The target is the bacterial large ribosomal subunit protein uL22.

Target sequence: MEARASARHVRVPPRKARLVADLVRGKTVEDAVDILKFTPKVAAVYIGKVVVAAMHNLAEELDHPIEPNEIGIKKIFIDEGRTMYRIHPRAQGRAYRIRKRSSHITVVVEDMAKEEKKKK

Starting binder sequence: SEEEEKEEEKELFEAEEIVLEYVKRGLIDEAKEVVKNFLKKYGPDGAQEILEYAYSNVEDEEKFIELFAPVFDMVEEQQ

Computed backbone of the complex, before any changes:
């Protein structure tokens, strides 16, 4: 059983998001949350939210309770979003264009229960 | 190579934090040098990201732009 969650148009450059995503790829949700908690990067906050959302989606699909250490991150990937621009004015009619890059974060989680429990 | 791209990304992360810290401490010339060195080594996209990170995290955006205008111009011309 697997579930996914996504966050679109996250204001984080894809390159930075991918570095953080690499830290948690293949981890349990419990380990990933711990890793992200101690990663002082903005991308870690957003990836953590998507991981938790994916976990909740999986829990809703299951007919039994599940713990974060029983859920694995099957896939995590970052797609490039639209680049937006903020104009910062200067004297004499000049302006700088400040790029605001964005990302689409997708997390797929799966039930990693290694011991099959007897059905009710 | 993929190893060189990962090295660049690690250095980018470091440079962003160093530049922001230097700006907050008033070490403006040192901050500019970090951006210029990154620009020279890896090109304008990363250097632009360093500047944009600092811009987004300083308290006085107007002052930052005024101080760093020559570096913004330098990066823009290589694009």
């Amino acid at each position: 059983m697997e579930a996914r969650a996504s966050a679109r148009h996250v204001r984080v450059p894809p390159r930075k998001a991918r570095l953080v995503a690499d830290l948690v790829r293949g981890k349990t949700v419990e380990d990933a949350v711990d890793i992200l908690k101690f990663t002082p990067k903005v991308a870690a906050v957003y990836i953590g939210k998507v991981v938790v959302a994916a976990m909740h989606n999986l829990a809703e699909e299951l007919d039994h309770p599940i713990e974060p250490n029983e859920i694995g991150i099957k896939k995590i990937f970052i797609d490039e979003g639209r680049t937006m621009y903020r104009i910062h004015p200067r004297a004499q009619g000049r302006a700088y264009r400040i790029r605001k890059r964005s990302s689409h974060i997708t997390v797929v989680v799966e039930d990693m229960a290694k011991e099959e429990k007897k059905k009710k | 190579s993929e190893e060189e791209e990962k090295e660049e990304e690690k250095e980018l992360f470091e440079a962003e934090e160093i530049v922001l810290e230097y700006v907050k401490r008033g070490l403006i010339d040192e901050a500019k040098e970090v951006v210029k060195n990154f620009l020279k080594k890896y090109g304008p996209d990363g250097a632009q990201e360093i500047l944009e990170y600092a811009y987004s995290n300083v308290e006085d955006e107007e002052k930052f732009i005024e101080l760093f205008a020559p570096v913004f111009d330098m990066v823009e011309e290589q694009q």

All structures and binding changes described here were predicted by computation, not observed in experiments.

## Mutant 1: Phe13Lys

For Phe13Lys, the predicted binding verdict was unfavorable. In the binder's first helix, Phe13 had rested against target Lys16, Leu19 and Lys41, but the mutant could not be placed reliably. A positive charge beside two target lysines was probably repelled. The starting design remained the current lead.

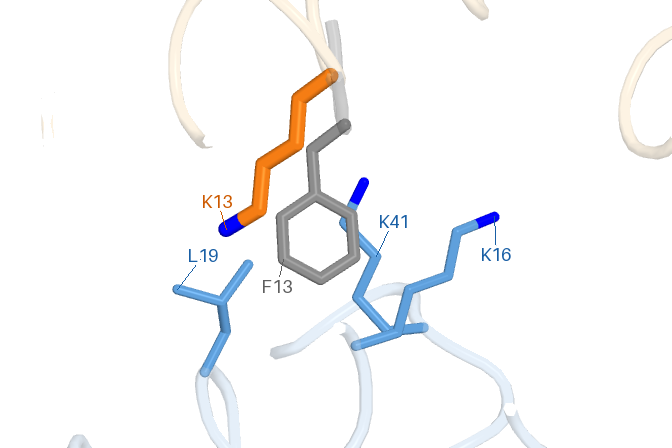
Phe13Lys near target Lys16, Leu19 and Lys41, with the old side chain gray, the new one orange and target residues blue. Only one of the repeated predictions is pictured each time, with dashes for its possible hydrogen bonds; only those that persist from model to model count as bonds in the text.

## Mutant 2: Glu9Ser + Tyr55Gln

The Glu9Ser + Tyr55Gln mutant showed reduced predicted binding. Binder Glu9 had lain against target Arg15 and Leu19, while Tyr55, in the third helix, had contacted target Arg86, His88 and Ile98 and hydrogen-bonded to His88. No dependable complex emerged. Both replacements offered less packing surface, but their effects could not be separated.

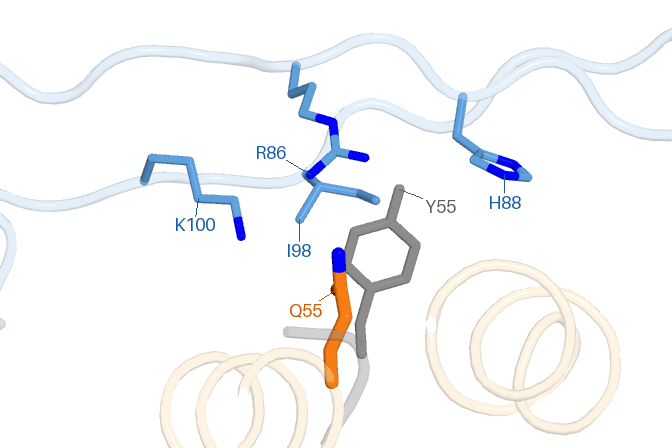
Tyr55Gln near target Arg86, His88, Ile98 and Lys100.

## Mutant 3: Val75Ile + Gln78Asn

With Val75Ile + Gln78Asn, predicted engagement with the target likely remained steady. Neither position, late in the binder's fourth helix, held a lasting target contact before or after. A few contacts shifted elsewhere, and the pair was not kept.

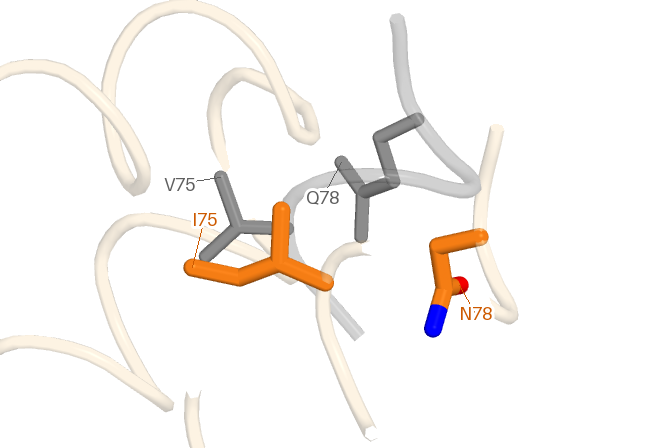
Val75Ile + Gln78Asn, with no target residue close enough to draw.

## Mutant 4: Glu9Leu

In the model, Glu9Leu appeared to leave the binder better at binding. Leucine kept the contact with target Arg15, though not Leu19, and binder Asp45 gained salt bridges to target Arg15 and Arg101. Glu9 had formed no salt bridge, so a nonpolar side chain may have suited its packing role better. This mutant became the current lead.

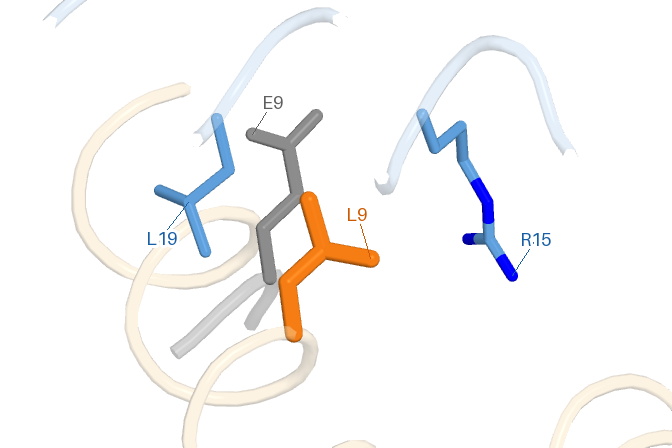
Glu9Leu near target Arg15 and Leu19.

## Mutant 5: Glu16Lys

The computed verdict on Glu16Lys was strongly unfavorable. The binder's Glu16 had formed a salt bridge with the target's Lys16, and the mutant's position on the target became uncertain. Reversing the charge presumably turned attraction into repulsion.

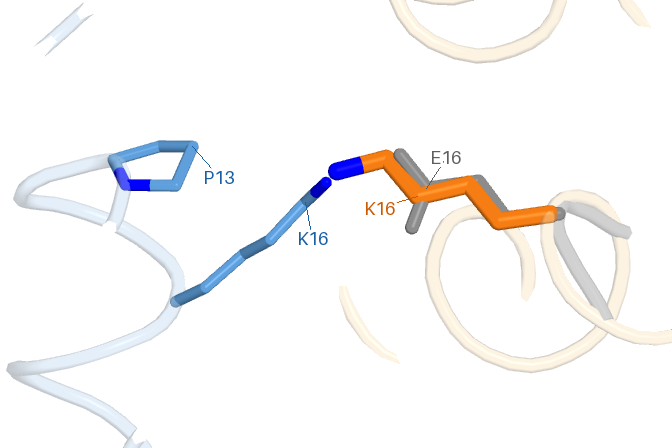
Glu16Lys, laid onto the earlier design's pose, near target Pro13 and Lys16.

## Mutant 6: Tyr55Phe

The Tyr55Phe mutant showed weaker binding in the prediction, with no reliable docked arrangement. In the current lead, Tyr55 hydrogen-bonded to target Arg86 and His88 and packed against both, as well as Ile98. Phenylalanine lacks only the hydroxyl, suggesting that those bonds helped an aromatic ring sit at this partly polar site.

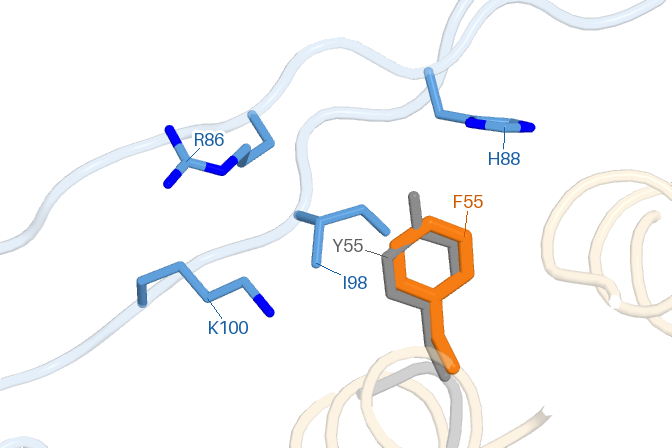
Tyr55Phe near target Arg86, His88, Ile98 and Lys100.

## Mutant 7: Lys6Tyr

Modelled engagement likely held steady with Lys6Tyr. Binder Lys6 had only grazed target Asp22, whereas tyrosine leaned on target Leu19. The new contact brought no clear advantage, and the current lead stood.

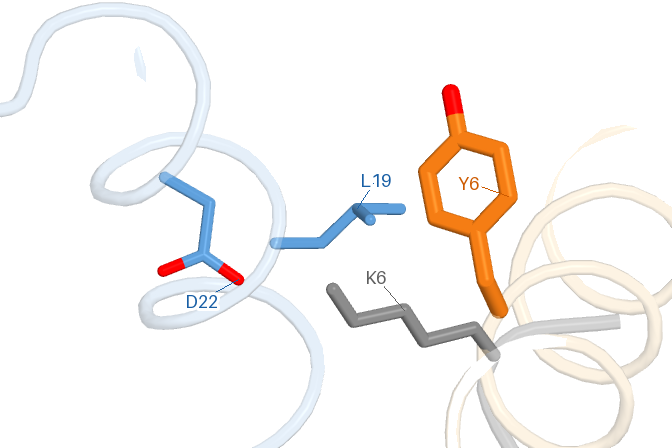
Lys6Tyr near target Leu19 and Asp22.

## Mutant 8: Phe13Tyr + Glu52Gln

In the model, Phe13Tyr + Glu52Gln appeared to leave the binder much worse at binding, and no trustworthy pose was found. Binder Phe13 had contacted target Lys16, Leu19 and Lys41. Binder Glu52 had packed against target Ile98 and Arg99, holding Arg99 by both a salt bridge and a backbone hydrogen bond. Losing that charge was a plausible cause, although the hydroxyl added at position 13 could also have contributed.

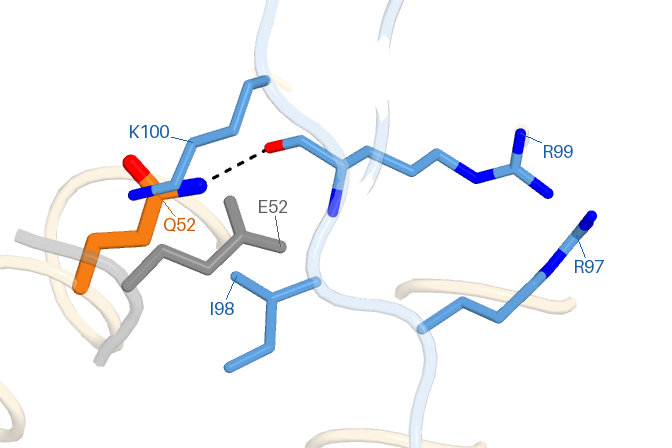
Glu52Gln near target Arg97, Ile98, Arg99 and Lys100.

## Mutant 9: Phe13Glu

For Phe13Glu, the predicted verdict was favorable. The ring's packing against target Lys16, Leu19 and Lys41 gave way to a salt bridge with Lys41. Elsewhere, binder Lys6 paired with target Asp22 and binder Leu9 reached target Lys16, while binder Asp45 lost its bridge to target Arg15. Given the opposite result with lysine, complementary charge seemed to matter more here than ring packing. The change joined Glu9Leu in the current lead.

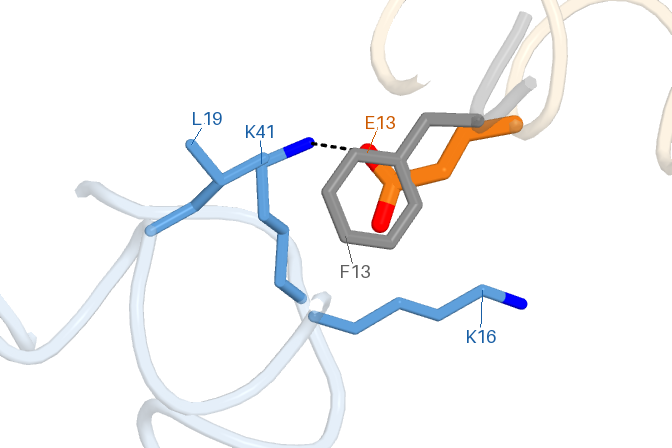
Phe13Glu near target Lys16, Leu19 and Lys41.

## Mutant 10: Glu49Val

The Glu49Val mutant showed sharply reduced predicted binding and could not be docked with confidence. Glu49, in the binder's third helix, had formed a salt bridge with target Arg15. Valine cannot replace that pairing and is also less suited to helices, so either cost may have counted.

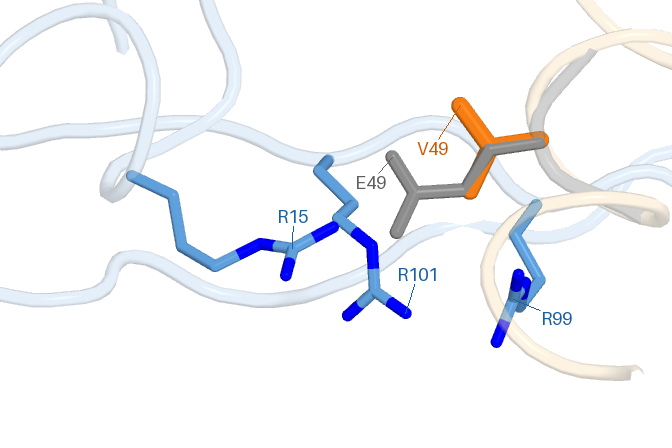
Glu49Val, laid onto the earlier design's pose, near target Arg15, Arg99 and Arg101.

## Mutant 11: Leu9Val + Ser56Asp

With Leu9Val + Ser56Asp, predicted engagement likely intensified greatly. Valine kept leucine's contacts with target Arg15, Lys16 and Leu19, while aspartate turned serine's hydrogen bond with target Lys100 into a salt bridge. Binder Glu8 also paired with target Arg15, Glu13 settled against target Lys41, and Gln48 hydrogen-bonded to the backbone of target Arg97. The added charge offered a plausible explanation, but neither change was tested alone. Both entered the current lead.

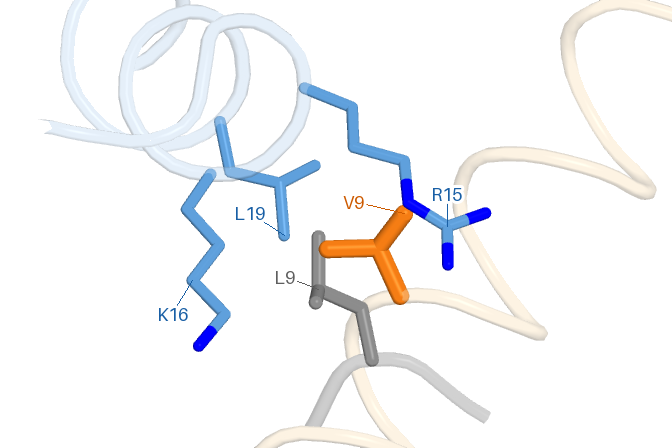
Leu9Val near target Arg15, Lys16 and Leu19.

## Mutant 12: Leu12Tyr

In the model, Leu12Tyr appeared to leave the binder far worse at binding. Binder Leu12 had only brushed target Arg15 and Lys16. Tyrosine pressed against Lys16, but the salt bridge from binder Glu49 to target Arg15 disappeared. The ring may have disturbed the fit around these basic residues.

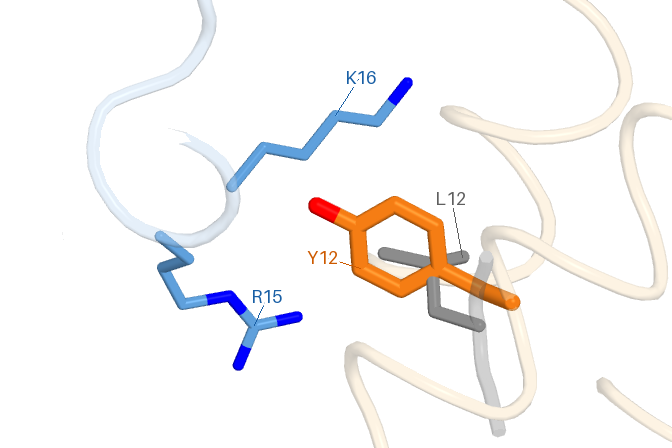
Leu12Tyr near target Arg15 and Lys16.

## Mutant 13: Leu12Phe

The computed verdict on Leu12Phe was strongly unfavorable. Of leucine's faint contacts with target Arg15 and Lys16, only the first remained, and binder Ala69 lost its packing against target Tyr96. These small shifts did not explain so large a drop, though both results at position 12 suggested that rings fitted poorly.

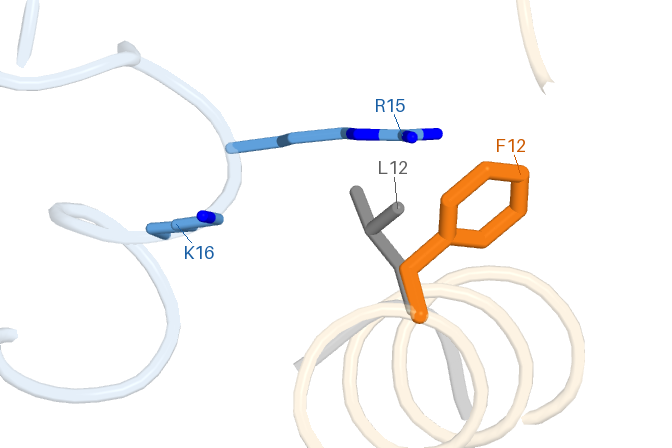
Leu12Phe near target Arg15 and Lys16.

## Mutant 14: Lys6Trp

The Lys6Trp mutant showed greatly reduced predicted binding. In the current lead, Lys6 touched target Leu19 and formed a salt bridge with target Asp22. Tryptophan gave up the bridge and contacted target Leu19 and Leu23. The contacts alone did not account for the penalty, but the bulky double ring may have strained the fit.

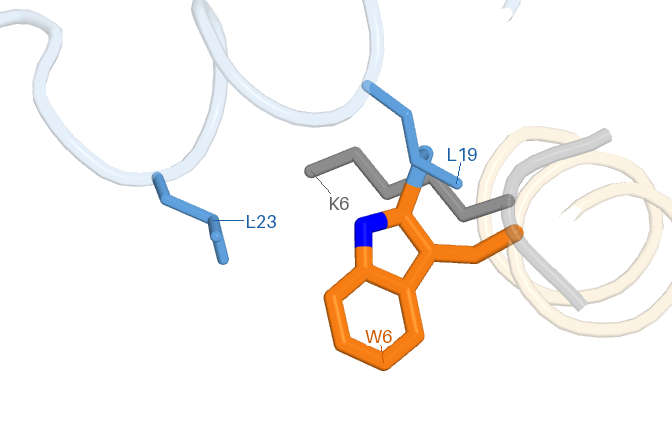
Lys6Trp near target Leu19 and Leu23, with the old binder laid onto the new pose.

## Mutant 15: Tyr55Leu + Glu76Trp

Modelled engagement likely remained steady with Tyr55Leu + Glu76Trp. Leucine kept the contact with target Ile98 but lost those with Arg86 and His88. In the fourth helix, tryptophan surrendered Glu76's salt bridge to target Arg90, stayed against Tyr96, reached Ile98 and hydrogen-bonded to the Arg97 backbone. Binder Ala69 and Phe72 lost packing against target Tyr96 and Ile98, respectively. Gains may have offset losses, and the pair was not kept.

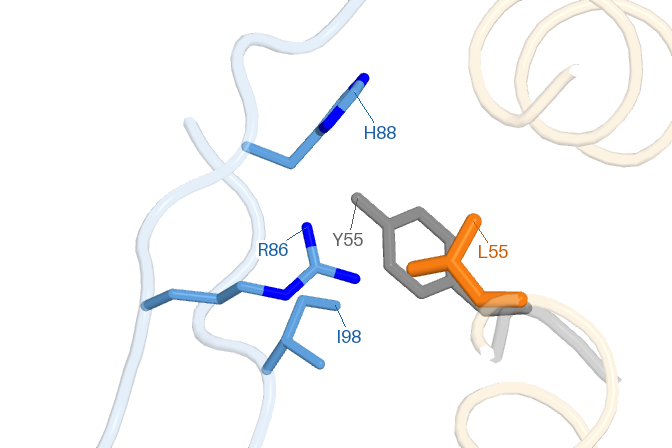
Tyr55Leu near target Arg86, His88 and Ile98.

## Mutant 16: Tyr53Gln + Glu76Trp

In the model, Tyr53Gln + Glu76Trp appeared to leave the binder no better or worse at binding. Binder position 53 had no lasting target contact either way. This time Trp76 merely skimmed target Arg97, without glutamate's contacts to Arg90 and Tyr96, and binder Gln48 lost its bond to the Arg97 backbone. Tryptophan's earlier contacts thus seemed to depend on context.

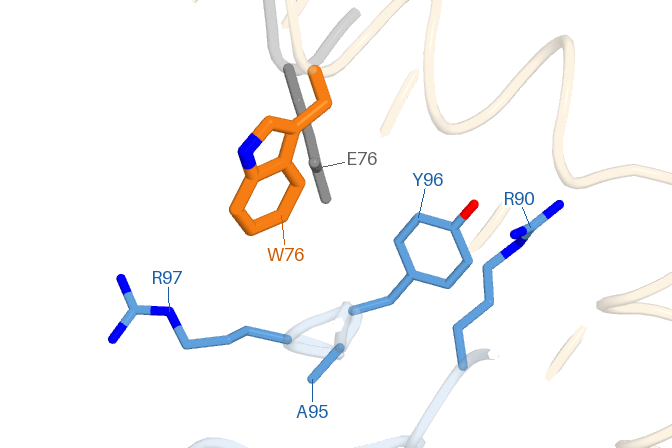
Glu76Trp near target Arg90, Ala95, Tyr96 and Arg97.

## Mutant 17: Lys6Ile

For Lys6Ile, the predicted verdict was neutral, and the current lead stood. Isoleucine kept the contact with target Leu19 without the salt bridge to Asp22. That bridge therefore seemed dispensable, making size the likelier problem with tryptophan here.

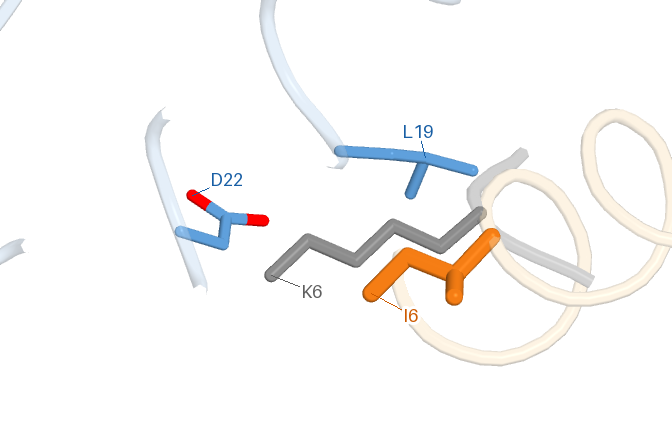
Lys6Ile near target Leu19 and Asp22.

## Mutant 18: Glu76Phe

The Glu76Phe mutant showed essentially unchanged predicted binding and was not adopted. Phenylalanine stayed against target Tyr96, while the salt bridge to target Arg90 and binder Gln48's bond to the target Arg97 backbone were lost. Charge at position 76 appeared optional, perhaps because binder Asp73 also paired with Arg90 in the current lead.

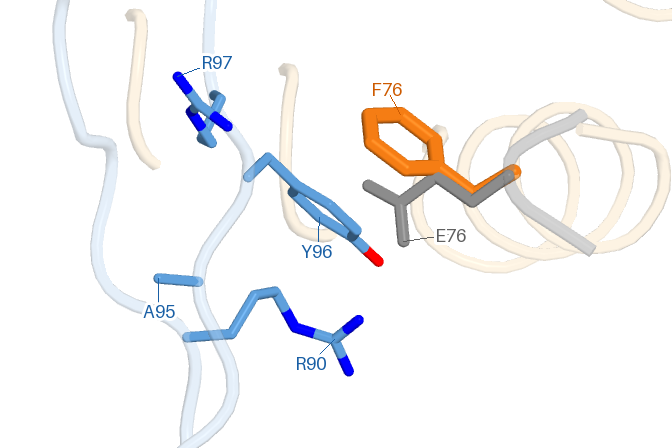
Glu76Phe near target Arg90, Ala95, Tyr96 and Arg97.

## Mutant 19: Val9Ala

With Val9Ala, predicted engagement likely faded. Alanine kept valine's contacts with target Arg15 and Leu19 but no longer reached Lys16. Binder Leu12 and Glu13 picked up contacts with target Arg15 and Leu19, respectively, yet a lone methyl group probably filled the site too poorly.

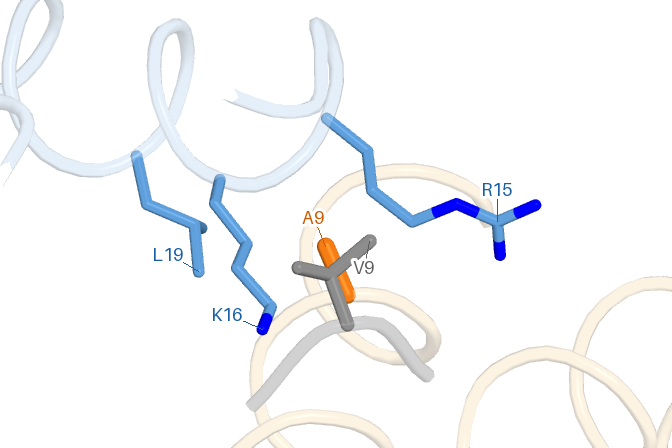
Val9Ala near target Arg15, Lys16 and Leu19.

## What the predictions favor

The best design was mutant 11, which differed from the start by Glu9Val + Phe13Glu + Ser56Asp and was predicted to bind far better.

Final binder sequence: SEEEEKEEVKELEEAEEIVLEYVKRGLIDEAKEVVKNFLKKYGPDGAQEILEYAYDNVEDEEKFIELFAPVFDMVEEQQ

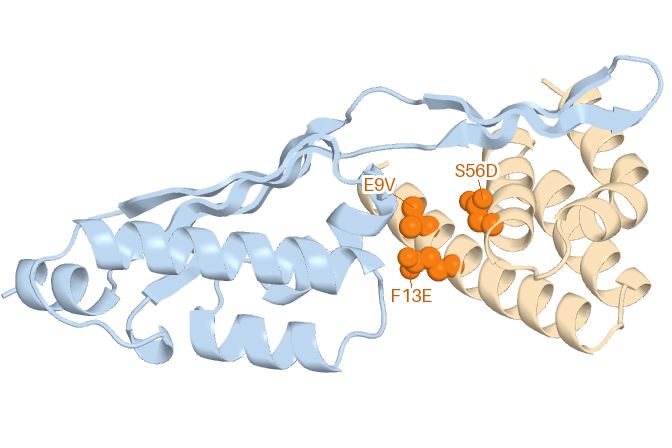
The final complex, with the target pale blue, the binder pale orange and side chains that differ from the start shown as orange spheres.

The predictions favored an acidic binder face against this basic target. Single changes supported glutamate at binder positions 13, 16 and 49, facing target Lys41, Lys16 and Arg15. Binder Glu52 and Asp56, facing target Arg99 and Lys100, fitted that pattern but were tested only in paired changes.

For packing, the predictions favored a medium-sized nonpolar residue at binder position 9, against target Arg15, Lys16 and Leu19. They preferred tyrosine to phenylalanine at 55, beside target Arg86, His88 and Ile98, although leucine was tolerated alongside Trp76. Binder Ile65, Ala69 and Phe72 covered target Tyr96 but were never varied, while changes at 53, 75, 76 and 78 came only in neutral mutants.

The choices to avoid in the binder, by these predictions, were lysine at 13 or 16, valine at 49, alanine at 9, aromatic rings at 12 and tryptophan at 6.